# Reshaping a minibinder against a DUF6314 protein

A tryptophan, accompanied by phenylalanine, tyrosine and leucine side chains, marks the binding site of this DUF6314 domain-containing protein from the Terrabacteria group. The site is built mostly from strands and also carries several arginines.

Target sequence: MLLPTDLLGEWELRRTVDDRLAGQRGTVTGTTTLTSTGPDEVRWDEAGTMHFGGRATPVSRTLFVRRAPDDRWTVHFADGRVFHDWAWGERVDHPCTPDHYAGVLDGDAGHWTVRWEAHGPAKDYVLVSDLRRRSHAAD

Starting minibinder, 87 residues long: MKSKKKLHIFDEIDMLVVVVEGDDKELLEKLKELIEELIEKYDADGKPKVFFEKEEDNYSVILSFQVLSEIKNPVAEKVRKIFEEVQ

Co-folded model of the target and the binder:
Amino acid sequence: MLLPTDLLGEWELRRTVDDRLAGQRGTVTGTTTLTSTGPDEVRWDEAGTMHFGGRATPVSRTLFVRRAPDDRWTVHFADGRVFHDWAWGERVDHPCTPDHYAGVLDGDAGHWTVRWEAHGPAKDYVLVSDLRRRSHAAD
Amino acid sequence: MKSKKKLHIFDEIDMLVVVVEGDDKELLEKLKELIEELIEKYDADGKPKVFFEKEEDNYSVILSFQVLSEIKNPVAEKVRKIFEEVQ
């Protein structure tokens, strides 16, 4: 069972985006960084470049992973609202009627993945993020 | 002379990337302003990333922003309406 604190540091990010409804595929490459901002909070930053149809576009986002008094961790959007539980290797859900997002975080302290499936009346896509720890020798 | 314009919206869970392409620079600058004004209200960081690019006779405006999943669909629809109504 990995915790957010086991994943602190910089990660090489590669994400595959498969938008089945629009018939489009893309990738995101860049850096994911997990940083402790306090005893009960890990900041989860992504900064990268999205590639679709020969086009390159900068993208970024910030999430916060917070520990509750019962030692559970939850992932929050940048404005503080809850996104999903941190539940390593287990399916987590983010319902947003009429849409639904189902995710899995899995792997080890050197290499982990985040898979999301999104389904709704006007969306059907799969995101797979592959995160590999930056070389310790290069540090 | 016809003005060509295209809209692409790329959807991720808490992010949208809006791409507007066209051959009319003035039209694209107007669209950029209206869309940027809209998304500033909804960007979780309040600072959408905006990129303007020209290649030959074609222009592209790229706006990327973190938007909450609960309002993402309505925001995307507002972007589409701006794109459709201008010109």
């Amino acid at each position: 069972m990995l915790l957010p604190t086991d994943l602190l540091g910089e990660w090489e990010l590669r994400r595959t985006v498969d938008d089945r409804l629009a018939g489009q595929r893309g990738t995101v490459t860049g850096t994911t960084t997990l940083t402790s901002t306090g005893p009960d909070e890990v900041r989860w930053d992504e900064a990268g470049t999205m590639h679709f149809g020969g086009r390159a576009t900068p993208v970024s986002r910030t999430l916060f992973v917070r520990r509750a008094p019962d030692d559970r961790w939850t992932v929050h959007f940048a404005d503080g609202r809850v996104f999903h539980d941190w539940a390593w290797g287990e399916r987590v859900d983010h319902p947003c009627t009429p849409d639904h997002y189902a995710g899995v975080l899995d792997g080890d302290a050197g290499h982990w993945t985040v898979r999301w499936e999104a389904h709704g009346p006007a969306k059907d896509y799969v995101l797979v993020s592959d995160l590999r720890r930056r070389s310790h020798a290069a540090d | 002379m016809k003005s060509k314009k295209k809209l692409h919206i790329f959807d991720e869970i808490d992010m949208l990337v809006v791409v507007v392409e066209g051959d009319d620079k003035e039209l694209l600058e107007k669209l950029k302003e209206l869309i940027e004004e809209l998304i500033e209200k909804y960007d979780a960081d309040g600072k959408p990333k905006v990129f303007f690019e020209k290649e030959e006779d074609n222009y592209s405006v790229i706006l990327s922003f973190q938007v909450l999943s609960e309002i993402k669909n309505p925001v995307a629809e507002k972007v589409r309406k701006i794109f459709e109504e201008v010109q």

All structures and outcomes here are computed predictions, and none has been tested by experiment. Each step makes one or two replacements in the binder and is compared with the running best, which is at first the starting design.

## Step 1: Asp11Lys + Glu21Asp

Asp11Lys + Glu21Asp leaves predicted binding about the same. In the binder's first strand, Asp11 forms a salt bridge with target Lys123 and a hydrogen bond with Tyr125, and lysine gives up both. Asp21, in the second strand, preserves the salt bridge to target Arg55. New packing by binder Phe10 may offset the losses. Neither replacement is kept.

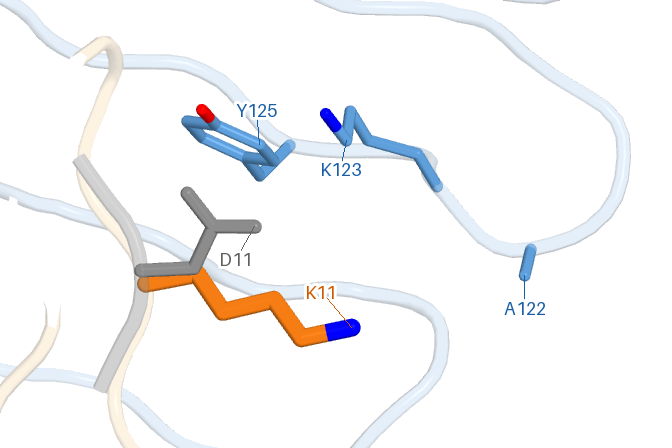
Asp11Lys beside target Lys123 and Tyr125, with the old side chain gray, the new one orange and target residues blue. Each close-up shows one of several predicted models, with close polar atoms joined by dashes; the text counts only contacts that most of the models share.

## Step 2: Leu68Met

With Leu68Met, predicted affinity holds steady. The loop leucine rests against target Phe77, Asp79 and Arg81, whereas methionine retains only Arg81. Elsewhere, binder Glu53 gains a salt bridge to target Arg55, perhaps compensating. The running best keeps leucine.

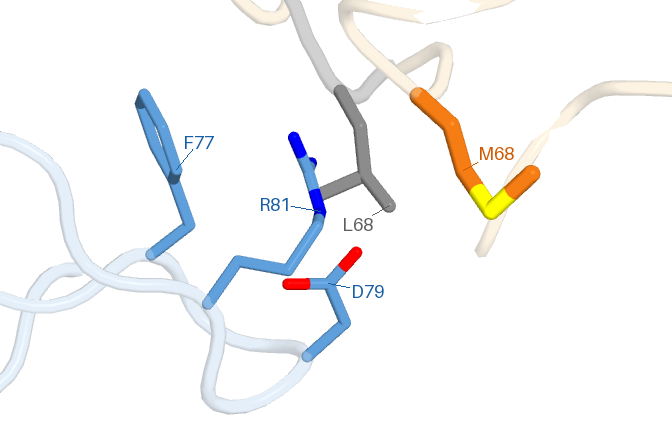
Leu68Met with target Phe77, Asp79 and Arg81.

## Step 3: Phe10Tyr + Glu12Asp

Phe10Tyr + Glu12Asp, both in the first strand, brings no clear predicted change. Tyrosine keeps phenylalanine's contact with target Phe52 but loses Met50. Aspartate retains the salt bridge to target Arg15 and adds another to Arg61. This trade of packing for charge pairing is not carried forward.

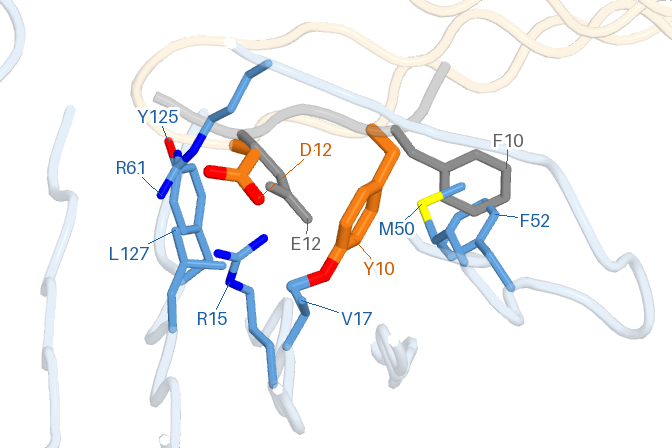
Phe10Tyr + Glu12Asp among target Arg15, Met50, Phe52 and Arg61.

## Step 4: Phe10Met + Lys49Glu

Predicted binding stays level with Phe10Met + Lys49Glu. Methionine touches target Val17 as well as Met50 and Phe52. In the third strand, glutamate loses lysine's hydrogen bond to target Ser60 and only grazes Pro58. The effects may cancel, or both may be small, and the pair is set aside.

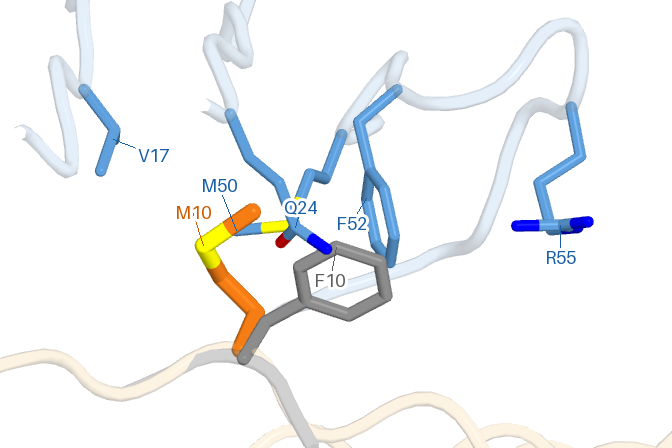
Phe10Met near target Val17, Met50 and Phe52.

## Step 5: Val19Ile

Val19Ile makes little difference to predicted affinity. The extra carbon turns a glancing contact between the second strand and target Arg55 into proper packing, apparently too small an addition to matter. Valine stays.

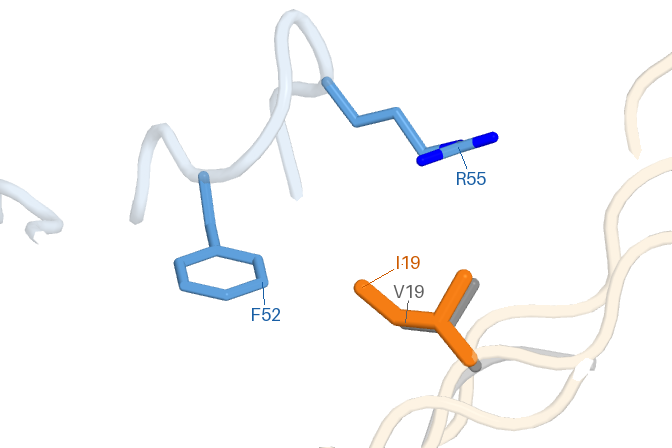
Val19Ile beside target Phe52 and Arg55.

## Step 6: Asn73Thr

Asn73Thr is predicted to be roughly neutral. From the second helix, asparagine makes hydrogen bonds to target Asp99 and Lys123. Threonine keeps only the first, suggesting that the second is dispensable. The running best is unchanged.

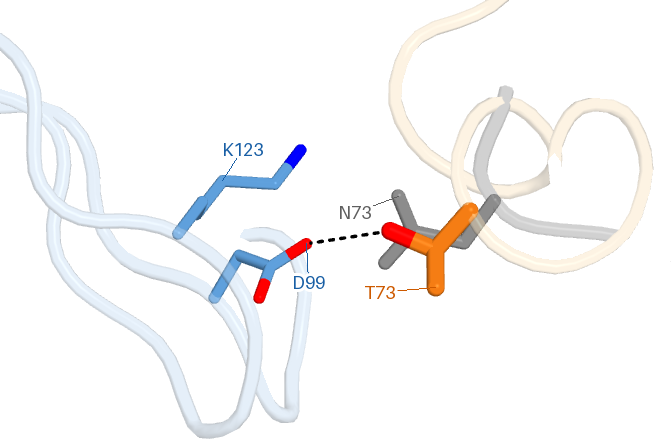
Asn73Thr with target Asp99 and Lys123.

## Step 7: Lys72Gln

Lys72Gln yields neither a predicted gain nor a loss. This second-helix lysine donates a hydrogen bond to target Tyr101 but lies near the similarly charged Lys123. Glutamine removes that repulsion and bonds to Lys123, while giving up Tyr101. The exchange seems even, and lysine remains.

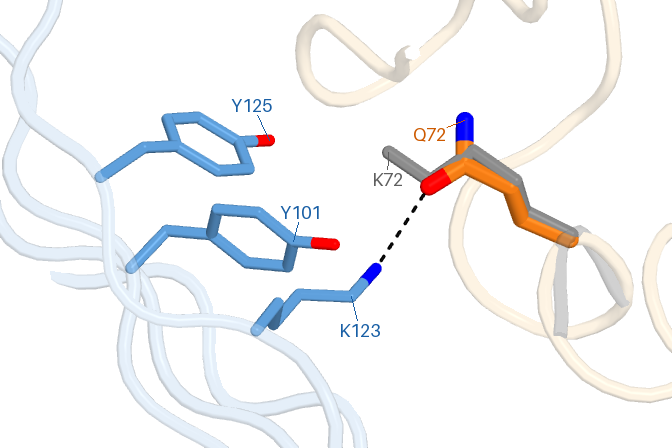
Lys72Gln near target Tyr101, Lys123 and Tyr125.

## Step 8: Leu68His

Leu68His is predicted to boost binding. Where leucine offers only nonpolar contact, histidine forms hydrogen bonds with target Asp79 and Arg81 and still lies against the arginine. A polar ring plausibly suits this charged patch better than either leucine or methionine. Although binder Gln66 loses its packing against target Arg61, this design becomes the running best.

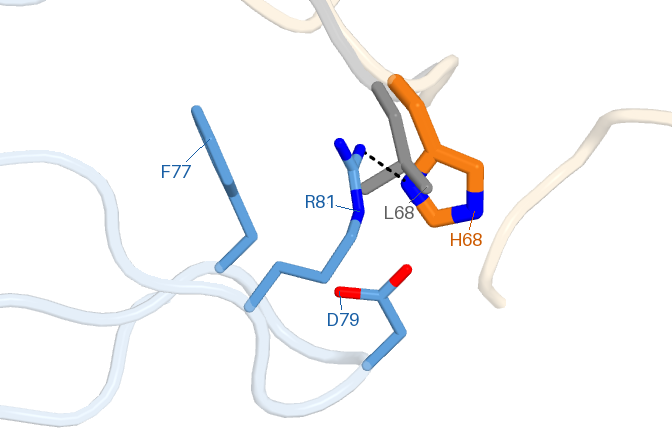
Leu68His beside target Phe77, Asp79 and Arg81.

## Step 9: Phe10Met + Ile62Leu

Phe10Met + Ile62Leu produces a large predicted gain. The flexible methionine keeps target Met50 and Phe52 and also reaches Val17, Gln24 and Arg25. In the fourth strand, position 62 shifts from target Thr57 to Arg55. Neighbors join in: binder His8 meets target Phe52, Glu12 meets target Met50, and the Ile9 backbone bonds to target Gln24. Binder His68, however, loses its bond to Asp79.

The first strand appears to settle more closely onto the target. Still, methionine gives no gain in the pairing of step 4, and leucine is not tested alone, so neither earns sole credit. Both enter the running best.

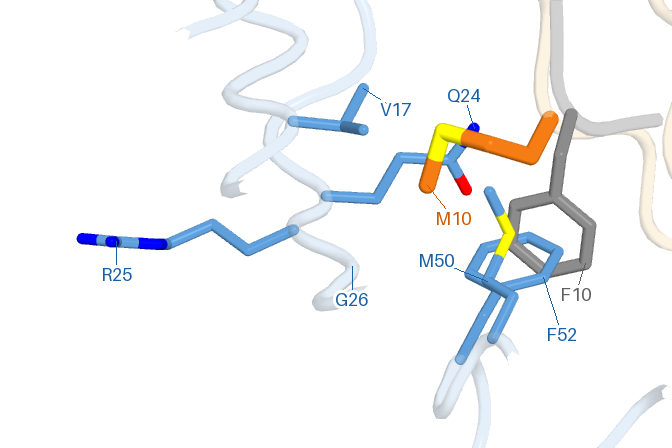
Phe10Met among target Val17, Gln24, Arg25, Met50 and Phe52.

## Step 10: Gln66Tyr

Predicted affinity decreases sharply with Gln66Tyr. In the running best, this fourth-strand glutamine again lies against target Arg61, and it hydrogen-bonds to the backbone of Thr62. Tyrosine finds no stable partner, and binder Ile13 loses contacts with target Tyr125 and Leu127. The bulky ring probably cannot reproduce the amide's geometry, and it is discarded.

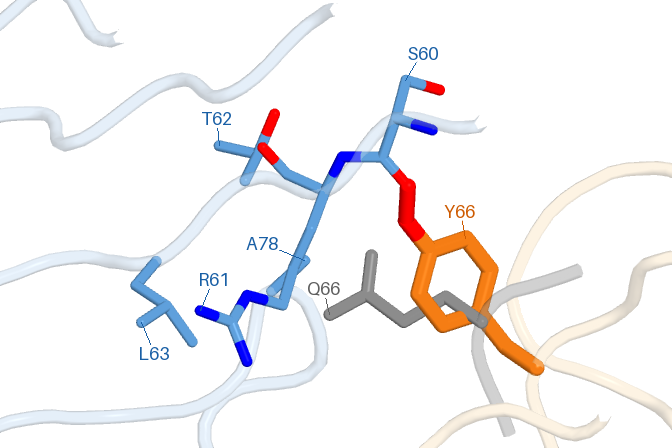
Gln66Tyr near target Ser60, Arg61 and Thr62.

## Step 11: Phe51His + Leu63Glu

A large predicted loss follows Phe51His + Leu63Glu. In the third strand, phenylalanine sits against target Pro58, which histidine hardly reaches. Position 63, in the fourth strand, only brushes target Thr57 before and after, so any harm from its new charge may act through the binder's own fold. The two effects cannot be separated, and both replacements are dropped.

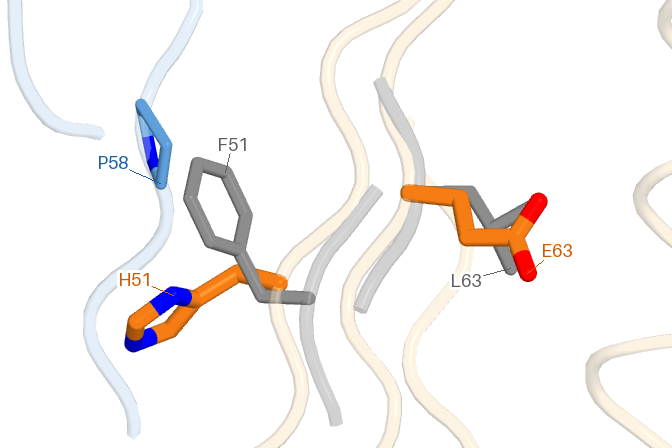
Phe51His + Leu63Glu with target Pro58.

## Step 12: Ile9Val

Ile9Val leaves predicted affinity essentially unchanged. This first-strand position bonds to target Gln24 through its backbone, which valine does too, likely explaining the tolerance. Isoleucine is retained.

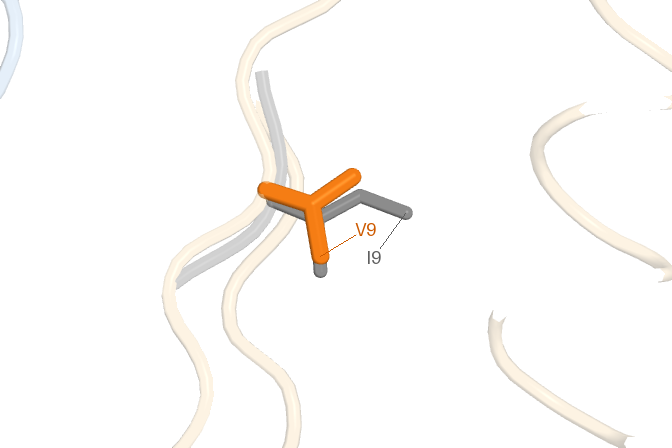
Ile9Val, with no target residue close enough to be drawn.

## Step 13: Gln66Lys

Gln66Lys is predicted to diminish binding. Lysine loses the contacts with target Arg61 and the Thr62 backbone, and merely skims Ser60. Its positive charge may be unwelcome near the arginine, but the loss shared with tyrosine points to the missing amide as the simpler explanation. Glutamine stays.

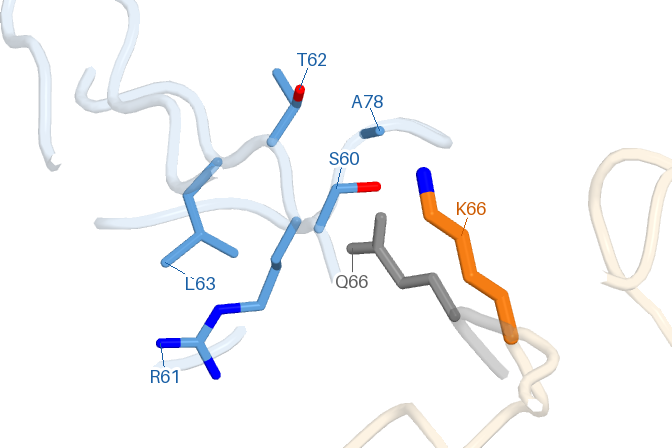
Gln66Lys beside target Ser60, Arg61 and Thr62.

## Step 14: Ile13Gln

Ile13Gln causes a steep predicted loss. From the loop after the first strand, isoleucine nestles among target Phe83, Tyr101, Trp116 and Leu127. Glutamine keeps the backbone hydrogen bond to target Tyr125 but packs against only Phe83 and Trp116. A polar amide probably pays a price for shedding water in this hydrophobic pocket, while also filling it less well. The running best keeps isoleucine.

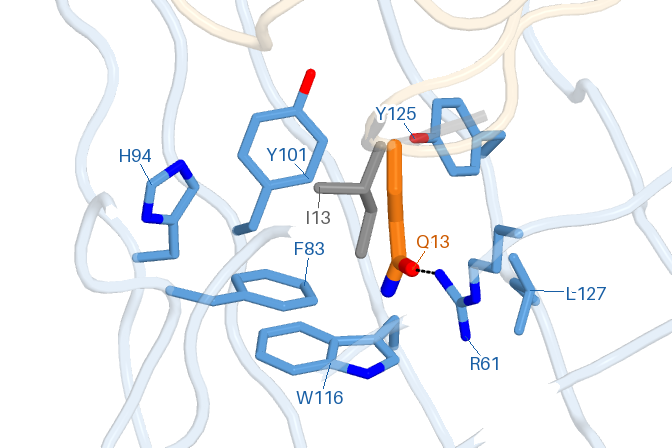
Ile13Gln among target Phe83, Tyr101, Trp116 and Leu127.

## Step 15: Glu55Lys

With Glu55Lys, predicted affinity decreases. The binder's third-strand glutamate forms a salt bridge with target Arg55, whereas lysine makes only marginal contact with Gly54. Several packing contacts in the first two strands also disappear. Breaking the charge pair is the likely cause, and the replacement is not kept.

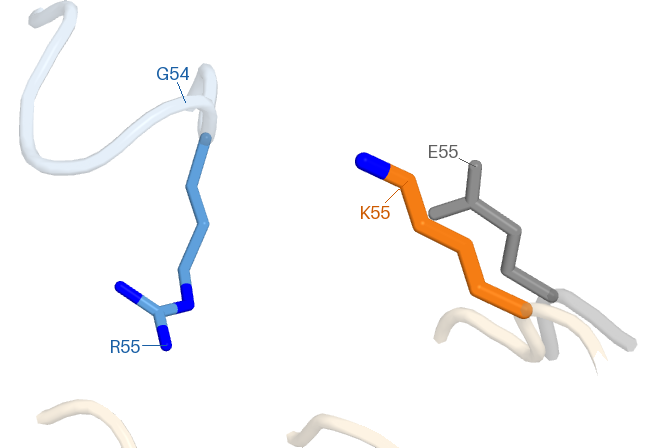
Binder Glu55Lys near target Gly54 and Arg55.

## Step 16: Asp11Glu

Predicted affinity increases with Asp11Glu. Glutamate preserves the salt bridge to target Lys123 and the contacts with Tyr125, and its longer chain now also packs along the lysine. Binder Met15 gains contact with target Arg61, while Ile13 loses its backbone bond to Tyr125. Since the pair that reverses this charge in step 1 is neutral, fit may matter more here than charge alone. Glu11 joins the running best.

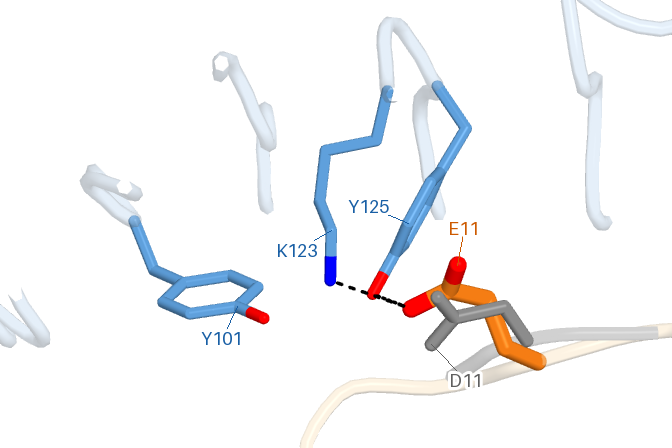
Asp11Glu with target Tyr101, Lys123 and Tyr125.

## Step 17: Glu55Asp + Lys72Trp

Glu55Asp + Lys72Trp gives a predicted loss. Aspartate keeps the charge but loses the salt bridge to target Arg55, presumably for lack of reach. Tryptophan forfeits lysine's hydrogen bonds to target Tyr101 and Tyr125 and scarcely meets Lys123. Either replacement could be responsible, and neither is adopted.

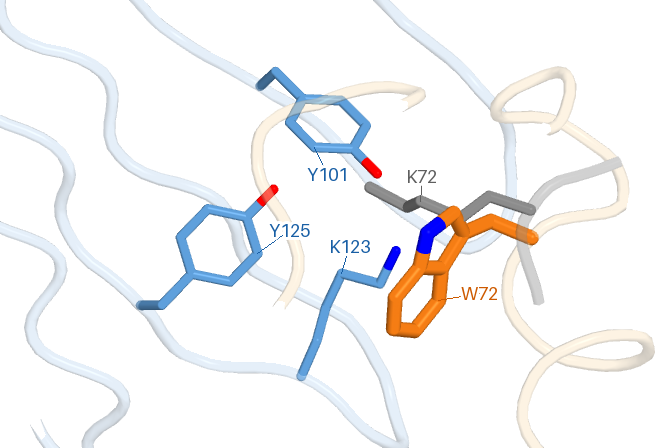
Lys72Trp beside target Tyr101, Lys123 and Tyr125.

## Step 18: Glu70Asp

Glu70Asp has no appreciable effect on predicted binding. The loop glutamate forms a salt bridge with target Arg81 and rests against Cys96, while aspartate only brushes both. The contacts do not explain why this costs so little. The running best stands.

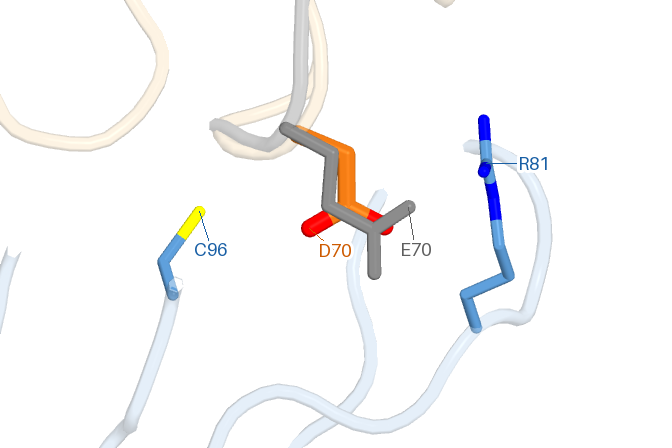
Glu70Asp near target Arg81 and Cys96.

## The resulting design

The best design overall carries Phe10Met + Asp11Glu + Ile62Leu + Leu68His. It shows a large predicted gain over the start, and its interface is modelled with confidence.

Final sequence: MKSKKKLHIMEEIDMLVVVVEGDDKELLEKLKELIEELIEKYDADGKPKVFFEKEEDNYSVLLSFQVHSEIKNPVAEKVRKIFEEVQ

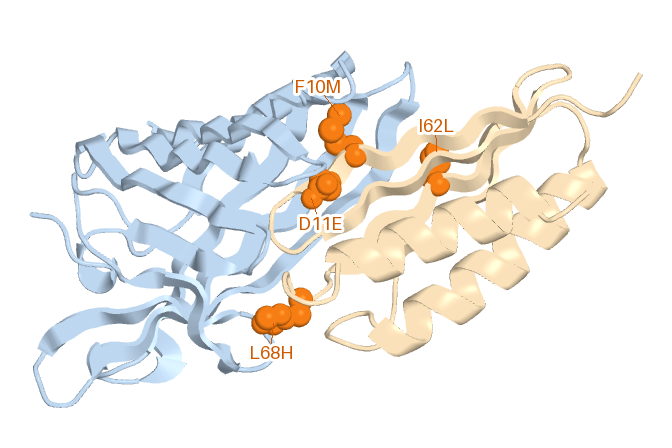
The whole final complex, with the target pale blue, the binder pale orange and side chains that differ from the start as orange spheres.

## What this target wants from a binder

The predictions favor a hydrophobic side chain at binder position 13, in the pocket around target Trp116, and a glutamine at 66 that reaches the target's backbone. They also favor glutamates at 11 and 55, facing target Lys123 and Arg55, and a hydrogen-bonding histidine at 68 beside target Arg81. Methionine at 10 and leucine at 62 are supported as a pair, as is keeping binder Phe51 and Leu63.

The models argue against a polar residue at 13, tyrosine or lysine at 66, a positive charge at 55, and aspartate at 55 combined with tryptophan at 72. Modest replacements at 9, 19, 70, 72 and 73 are tolerated, but bring no predicted gain.